Mutating a minibinder against a TetR-type protein

The starting design is a 72-residue minibinder that lays two helices across a largely helical face of its target, an HTH tetR-type domain-containing protein from Alphaproteobacteria. Every complex here is modelled and every binding outcome predicted, not measured.

Target: MATQSEIIEATIFVFAYKPDATMTDVADKAGVTRVTINRKFGSKQNLLDQAAAHCIKEFDYVLRKTKSAKKSPMEKIILVLRGYYGLKNHYFFLMRTMVDDQSTYKKNYLRQLEIIEKLVIAAQENGDIRNDLPSGWVASFFDFIIIAACTSRFRGIVAERDMLSIALNTLQFGISPQKAF

Starting design: HEGELTEEEARLIRENFRLAAELARNGPEGLTDEEVLAGFAAMKSAFFAWFNNGDTDALRRAADFLERLLAR

Computed backbone of the complex, before any changes:
């Protein structure tokens, strides 16, 4: 439903950019009443849960699209970085609203990082990433880069294109094979 | 919440990017797996604290921690 989808998108945006956001803020952004939101979602918690599920689905879509791409493992890692960076508001929402280590978000996040680690292993095997690092280090480094790039763009340090270049250059410097490749 | 980044915030963010790359590149030269992962975790936590609470000192502490780690 477009109206339910619009309320979810408004929720993601409002909570991403206003840490103390309220249901009134969501209603105003979506152009609906709080009564309408309560009728469709039942509670603030259910709305936040559905918004989080939507975010998880958007990250999964990036990974699924990348999995089917006819690209090398390293090219796929770069596609994931680009795709995740394009979902910065979804990152912001999750960072502000999902703080419980036992949350469904945390479990899905770790699963998605494991998929990225498998790409890292494949890239190490074909020589695109140095193979003297544990794949877990590379995955943790990647994880940091995405979070830092998204959050730094939120605060307006650099233009979107420049921040992505910095993130890509940082990743490649840290993990490229010694000397040439 | 407060508008533009200060020059200090911008500097600390760039420094953390540089240190993360150095940790990934040079960490094998004397750091354990646990130490390298702790470095990435510290920077990640610092960016969470900065993003959510405006805690710029968290960025500074993470950079200082990584510099000490890499100097070993």
């Amino acid at each position: 439903m477009a109206t339910q989808s619009e309320i979810i998108e408004a929720t993601i945006f409002v909570f991403a950019y206003k840490p103390d956001a309220t249901m009134t803020d969501v209603a105003d952004k979506a152009g609906v009443t709080r009564v309408t939101i309560n009728r469709k979602f039942g509670s603030k918690q259910n709305l936040l849960d559905q918004a989080a599920a939507h975010c998880i689905k958007e990250f999964d879509y990036v990974l699924r699209k990348t999995k089917s791409a006819k690209k090398s493992p390293m090219e796929k890692i770069i596609l994931v970085l680009r795709g995740y960076y394009g979902l910065k508001n979804h990152y912001f929402f999750l960072m502000r609203t999902m703080v419980d280590d036992q949350s469904t978000y945390k479990k899905n996040y770790l699963r998605q990082l494991e998929i990225i680690e498998k790409l890292v292993i494949a890239a190490q095997e074909n020589g695109d990433i140095r193979n003297d690092l544990p794949s877990g280090w590379v995955a943790s480094f990647f994880d940091f880069i995405i979070i830092a790039a998204c959050t730094s763009r939120f605060r307006g340090i650099v233009a979107e294109r420049d921040m992505l270049s910095i993130a890509l250059n940082t990743l490649q410097f840290g993990i490229s094979p010694q000397k040439a490749f | 919440h407060e508008g533009e980044l200060t020059e200090e915030e911008a500097r600390l963010i760039r420094e953390n990017f540089r240190l993360a790359a150095e940790l990934a590149r040079n960490g094998p030269e004397g750091l354990t797996d646990e130490e390298v992962l702790a470095g990435f975790a510290a920077m990640k936590s610092a960016f969470f604290a900065w993003f959510n609470n405006g805690d710029t000192d968290a960025l500074r502490r993470a950079a200082d921690f990584l510099e000490r780690l890499l100097a070993r």

On binder helix 1, E9 pairs with target R155, while F17, A20, A21 and A24 cover a hydrophobic stretch including target F141, F144 and A148. Helix 2 runs from target W137, past F144, to M95 and R96. Each mutant is made from the incumbent, the best design so far, and compared with it.

1. G27P/M43L is predicted to bind better than the start. In the binder's loop, G27 only grazes target W137, whereas proline rests against both L133 and W137, taking over from binder P28. L43 keeps methionine's contact with target F144, and binder I13 picks up target S152. Proline may stiffen the loop, but neither mutation can be credited alone. Both carry forward.

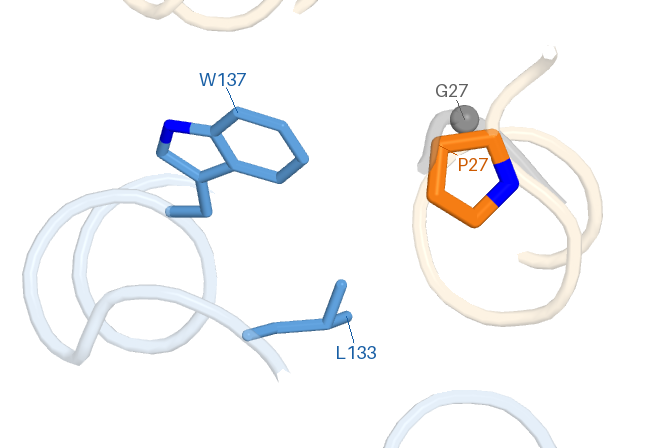
G27P beside target L133 and W137, with the old side chain gray, the new one orange and target residues blue. Each close-up shows one of several predicted models, with close polar atoms joined by dashes; the text follows the consensus of the predictions, so the two can differ.

2. For F47V, the computed outcome against the incumbent is a large loss. Binder F47 lies on target F144 and A148, and with valine the binder cannot be placed reliably. A short, branched side chain probably cannot span the surface the ring covers.

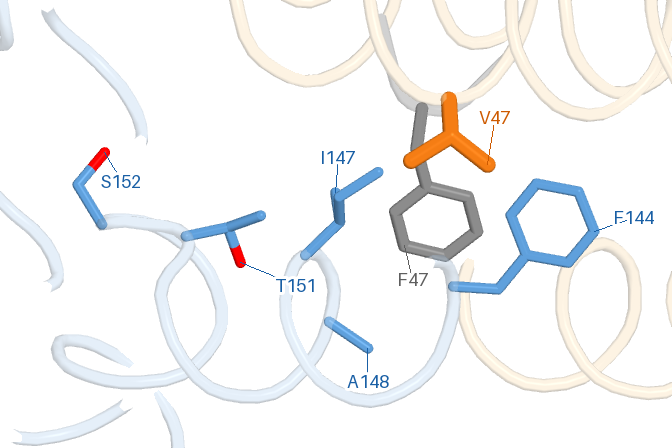
F47V with target F144, I147 and A148.

3. Following A24Q, predicted binding improves. Glutamine keeps alanine's backbone hydrogen bond to target R130 and its contacts with F141 and G174, and also reaches V138, suggesting there is spare room to fill. Elsewhere, binder F17 gains target A167, and binder K44 and N52 gain hydrogen bonds to target S140 and the M95 backbone, respectively. A24Q joins the incumbent.

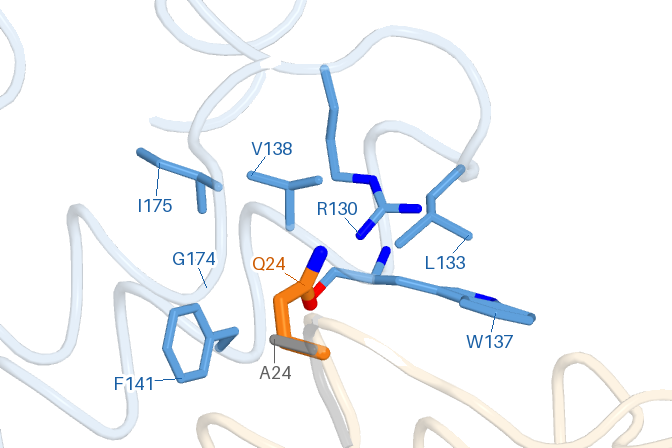
A24Q with target R130, V138, F141 and G174.

4. L5Y is expected to bind about as well as the incumbent, and is not kept. Leucine, in the binder's N-terminal loop, touches target R155 and I157 and shares a backbone hydrogen bond with R155. Tyrosine retains only the R155 packing, which binder W50 loses. These edge contacts appear to count for little.

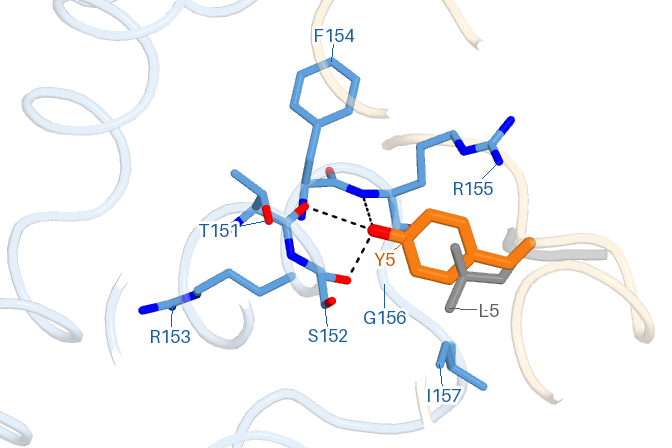
L5Y with target R155 and I157.

5. For F17Y, the prediction is a wash, so phenylalanine stays. Binder F17 sits among target I145, A148, M163, I166, A167 and T170. Tyrosine gives up M163 but hydrogen-bonds to the target's A149 backbone, a bond that may only repay the cost of burying a hydroxyl.

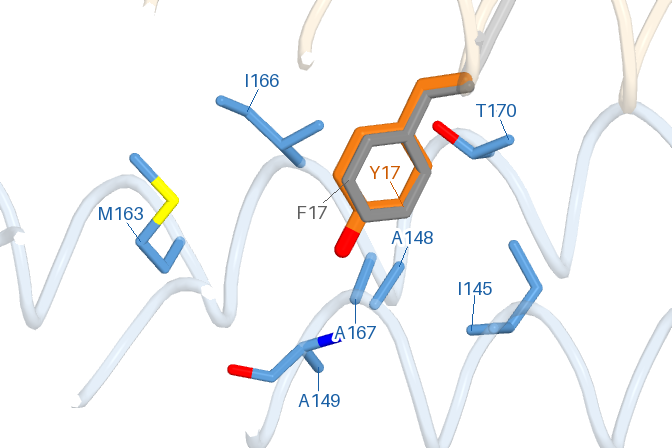
F17Y with target A148, A149, M163 and T170.

6. After F17I, modelled binding is essentially unchanged, and the incumbent stands. Isoleucine reaches only target A148 and T170, while binder N52 gains a hydrogen bond to target R96. The thinner packing would suggest a loss, so the contacts do not readily explain this tolerance.

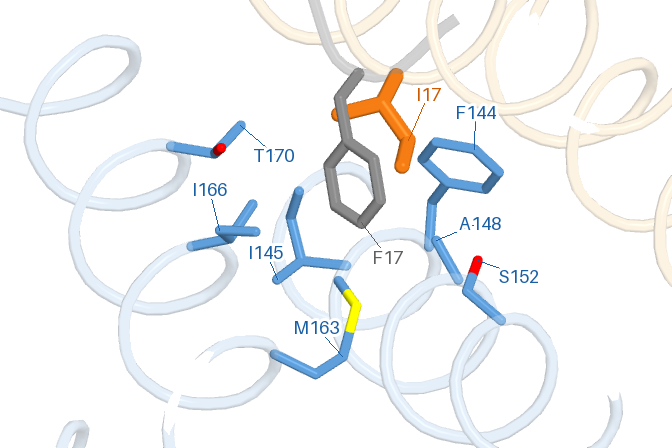
F17I with target I145, A148 and T170.

7. E2T/I13L is predicted to bind worse. Threonine loses the contact of binder E2 with target Y17, while leucine keeps isoleucine's contact with target S152 and adds I157. Binder F17 also leaves target A167, and binder K44 loses its hydrogen bond to target S140. Either mutation could be responsible.

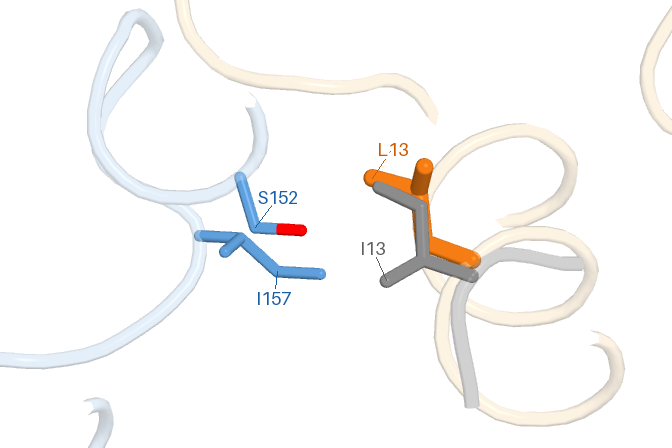
I13L with target S152 and I157.

8. For I13L/L43R, the computed result is a heavy loss, with no dependable placement of the binder. In the incumbent, I13 meets target S152 and L43 meets target F144. Arginine is the likelier culprit, since it brings a charge into a hydrophobic patch and the other I13L mutant still docks, but it is not tested alone.

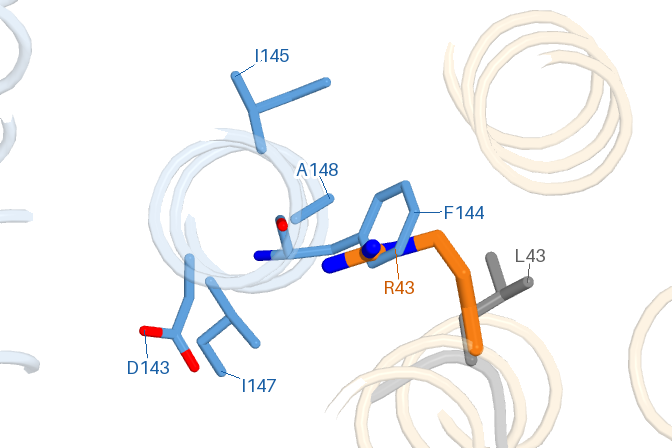
L43R laid onto the earlier design's pose, with target D143, F144 and I147.

9. Following V36I, predicted binding holds level. Both side chains lean on target W137 from binder helix 2, and the extra carbon finds no new partner. Valine stays.

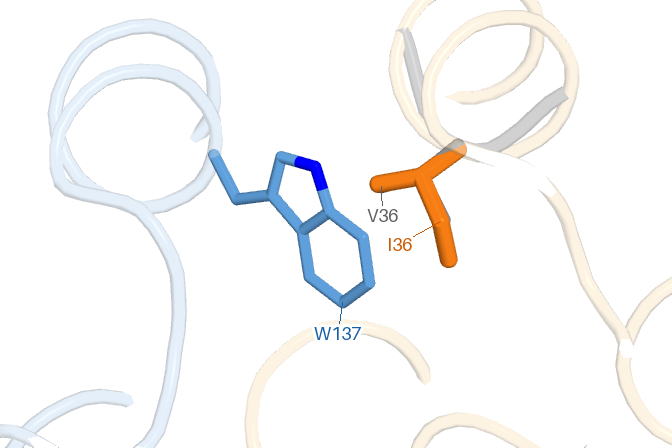
V36I with target W137.

10. A20V/Q24Y is expected to bind far worse. Valine retains alanine's contacts with target F141 and F144. Tyrosine keeps target R130 and F141 but trades V138 and G174 for W137, while binder L37 loses W137 and binder A21 loses F141. Two larger side chains a helical turn apart may crowd this face, though their effects cannot be separated.

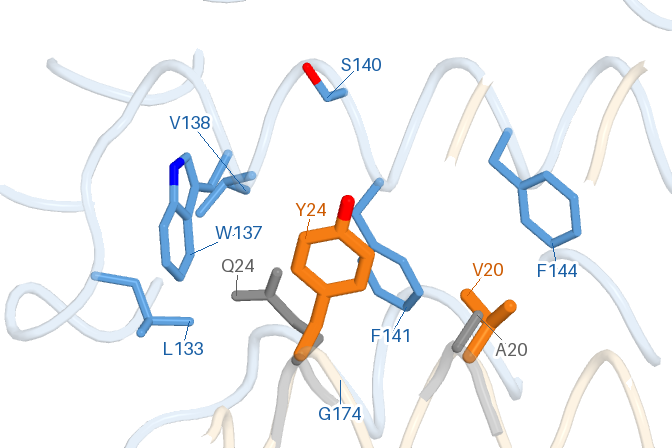
A20V and Q24Y with target W137, V138, F141 and F144.

11. For R14W/F47V, the prediction is a large loss, and no trustworthy complex emerges. In the incumbent, R14 merely brushes target I166, whereas F47 covers target F144 and A148. F47V alone does comparable damage, so all we learn about the tryptophan is that it does not rescue it.

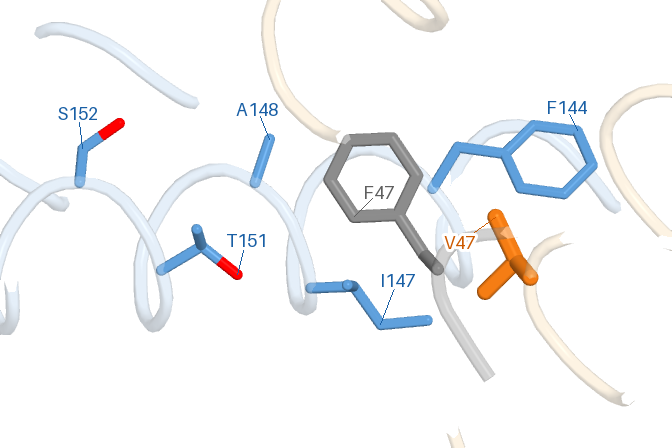
F47V with target F144, A148 and T151.

12. After K44Y/W50N, modelled binding falls sharply. Binder K44 forms a salt bridge with target D143, hydrogen-bonds to S140 and lies along F144 and I147; tyrosine keeps only I147. Binder W50 covers target T151, S152 and R155, whereas asparagine just skims R153. Losing either the charge pair or the broad ring could be costly, and here both go together.

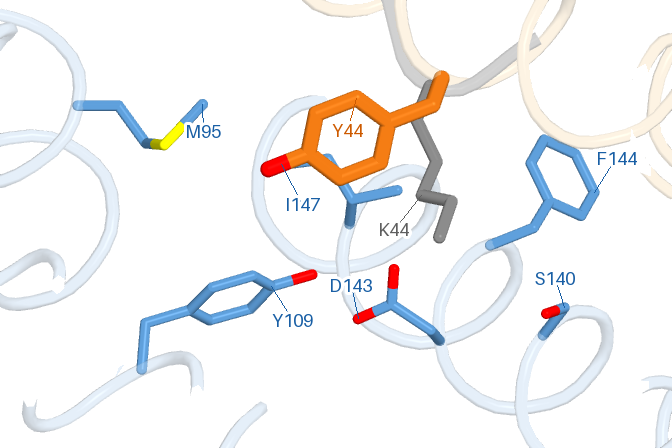
K44Y with target S140, D143, F144 and I147.

13. R25F is predicted to bind much worse. Binder R25 sits near the like charge of target R130, but it hydrogen-bonds to target Q178 and the backbones of F173 and S176. Phenylalanine keeps the backbone bond to R130 and touches target F141 and G174, yet its ring cannot replace those other bonds. They apparently outweigh any repulsion.

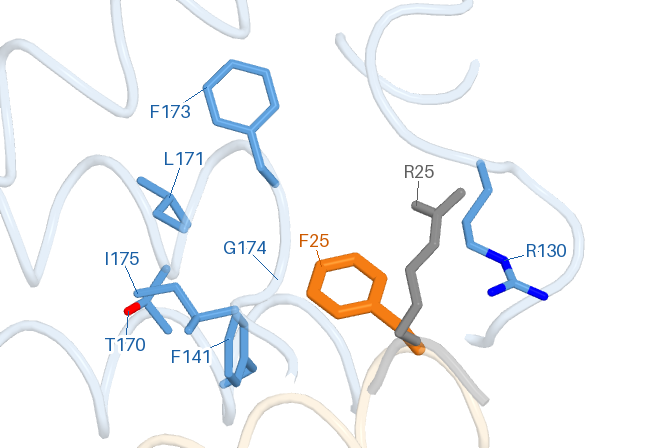
R25F with target R130, F141, F173 and G174.

14. For L5R, the computed outcome is a draw, and leucine stays. Arginine gives up leucine's hold on target R155 and I157 and finds no lasting partner. Binder E9 and W50 pick up target I157, which may compensate. As with L5Y, the position seems permissive.

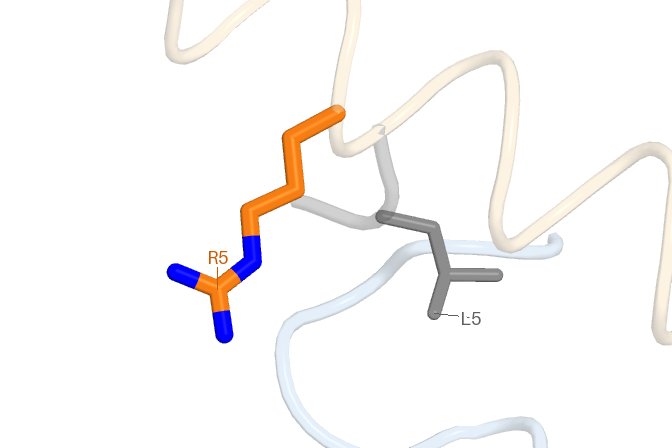
L5R, with the old binder laid onto the new pose and no target residue close enough to draw.

15. Following E9F/F17M, predicted binding drops steeply, and the binder's position becomes uncertain. E9F removes the charge that pairs with target R155, and F17M puts a flexible chain where a ring sat against target A148 and T170. Since binder position 17 tolerates tyrosine and isoleucine, suspicion falls on E9F, but neither mutation is isolated.

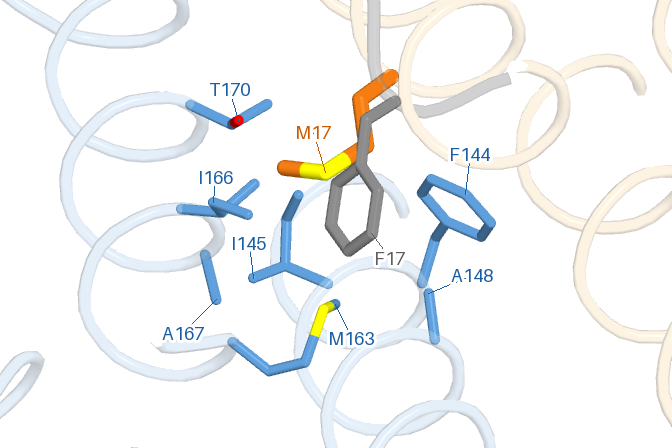
F17M laid onto the earlier design's pose, with target A148, M163 and T170.

16. Q24D/L43F is expected to bind far worse, with no convincing docked arrangement. Aspartate puts a short, charged side chain where binder Q24 meets target V138 and F141, and phenylalanine adds rigid bulk where binder L43 meets target F144. Buried charge, crowding or both could be to blame.

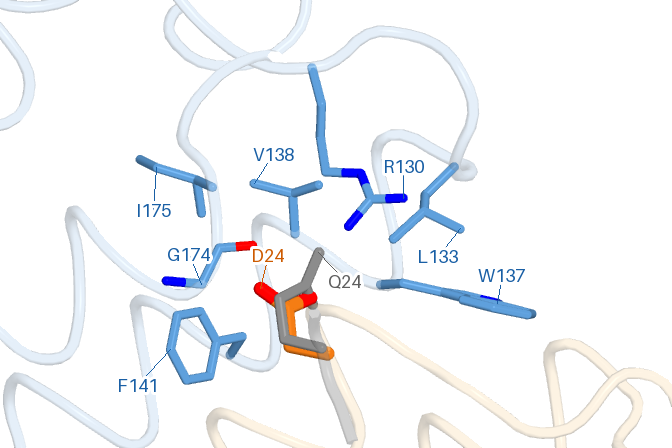
Q24D laid onto the earlier design's pose, with target R130, V138 and F141.

17. For R25Y, the modelled outcome is a large loss. Tyrosine packs widely, against target R130, L133, F141, G174 and I175, but lacks arginine's hydrogen bonds to F173, S176 and Q178. Binder Q24 also loses target R130 and G174. As with R25F, aromatic packing seems a poor substitute for the polar network.

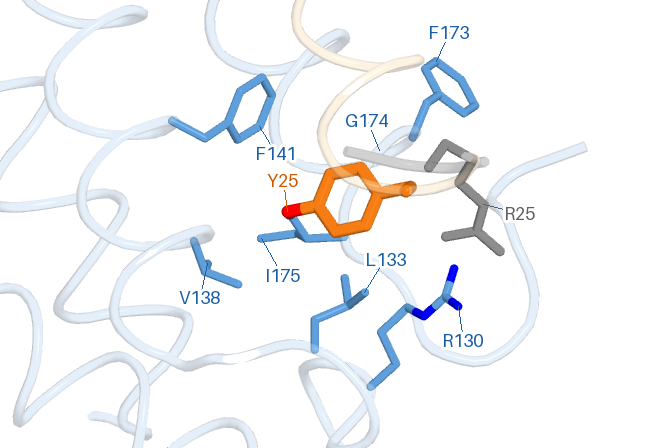
R25Y with target R130, L133, F141 and I175.

The best design overall is A24Q/G27P/M43L. It is predicted to bind far better than the start, and its interface is modelled with confidence.

Final design: HEGELTEEEARLIRENFRLAAELQRNPPEGLTDEEVLAGFAALKSAFFAWFNNGDTDALRRAADFLERLLAR

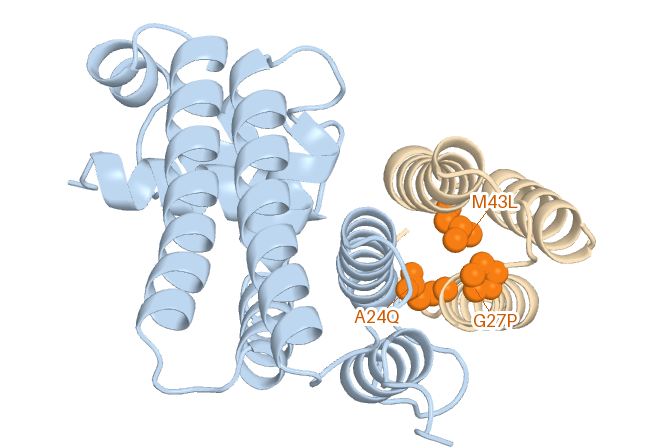
The final complex, with the target pale blue, the binder pale orange and side chains that differ from the start as orange spheres.

The predictions favor a binder that covers the target's hydrophobic strip from W137 through F141 and F144 to A148. That means a ring at binder position 47 and glutamine at 24 to reach target V138, with proline at 27 and leucine at 43 favored as a pair. Beside the strip they favor arginine at binder position 25, hydrogen-bonded to the target backbone. They also support keeping binder E9 and K44 opposite target R155 and D143, and the broad ring of binder W50, though that evidence comes from double mutants.

Binder positions 5, 17 and 36 accept the substitutions tried singly, without predicted gain. The clearest things to avoid are valine at 47 and aromatics at 25. Less certainly, the predictions also disfavor charged or aromatic side chains at 24 and 43, and extra bulk at 20.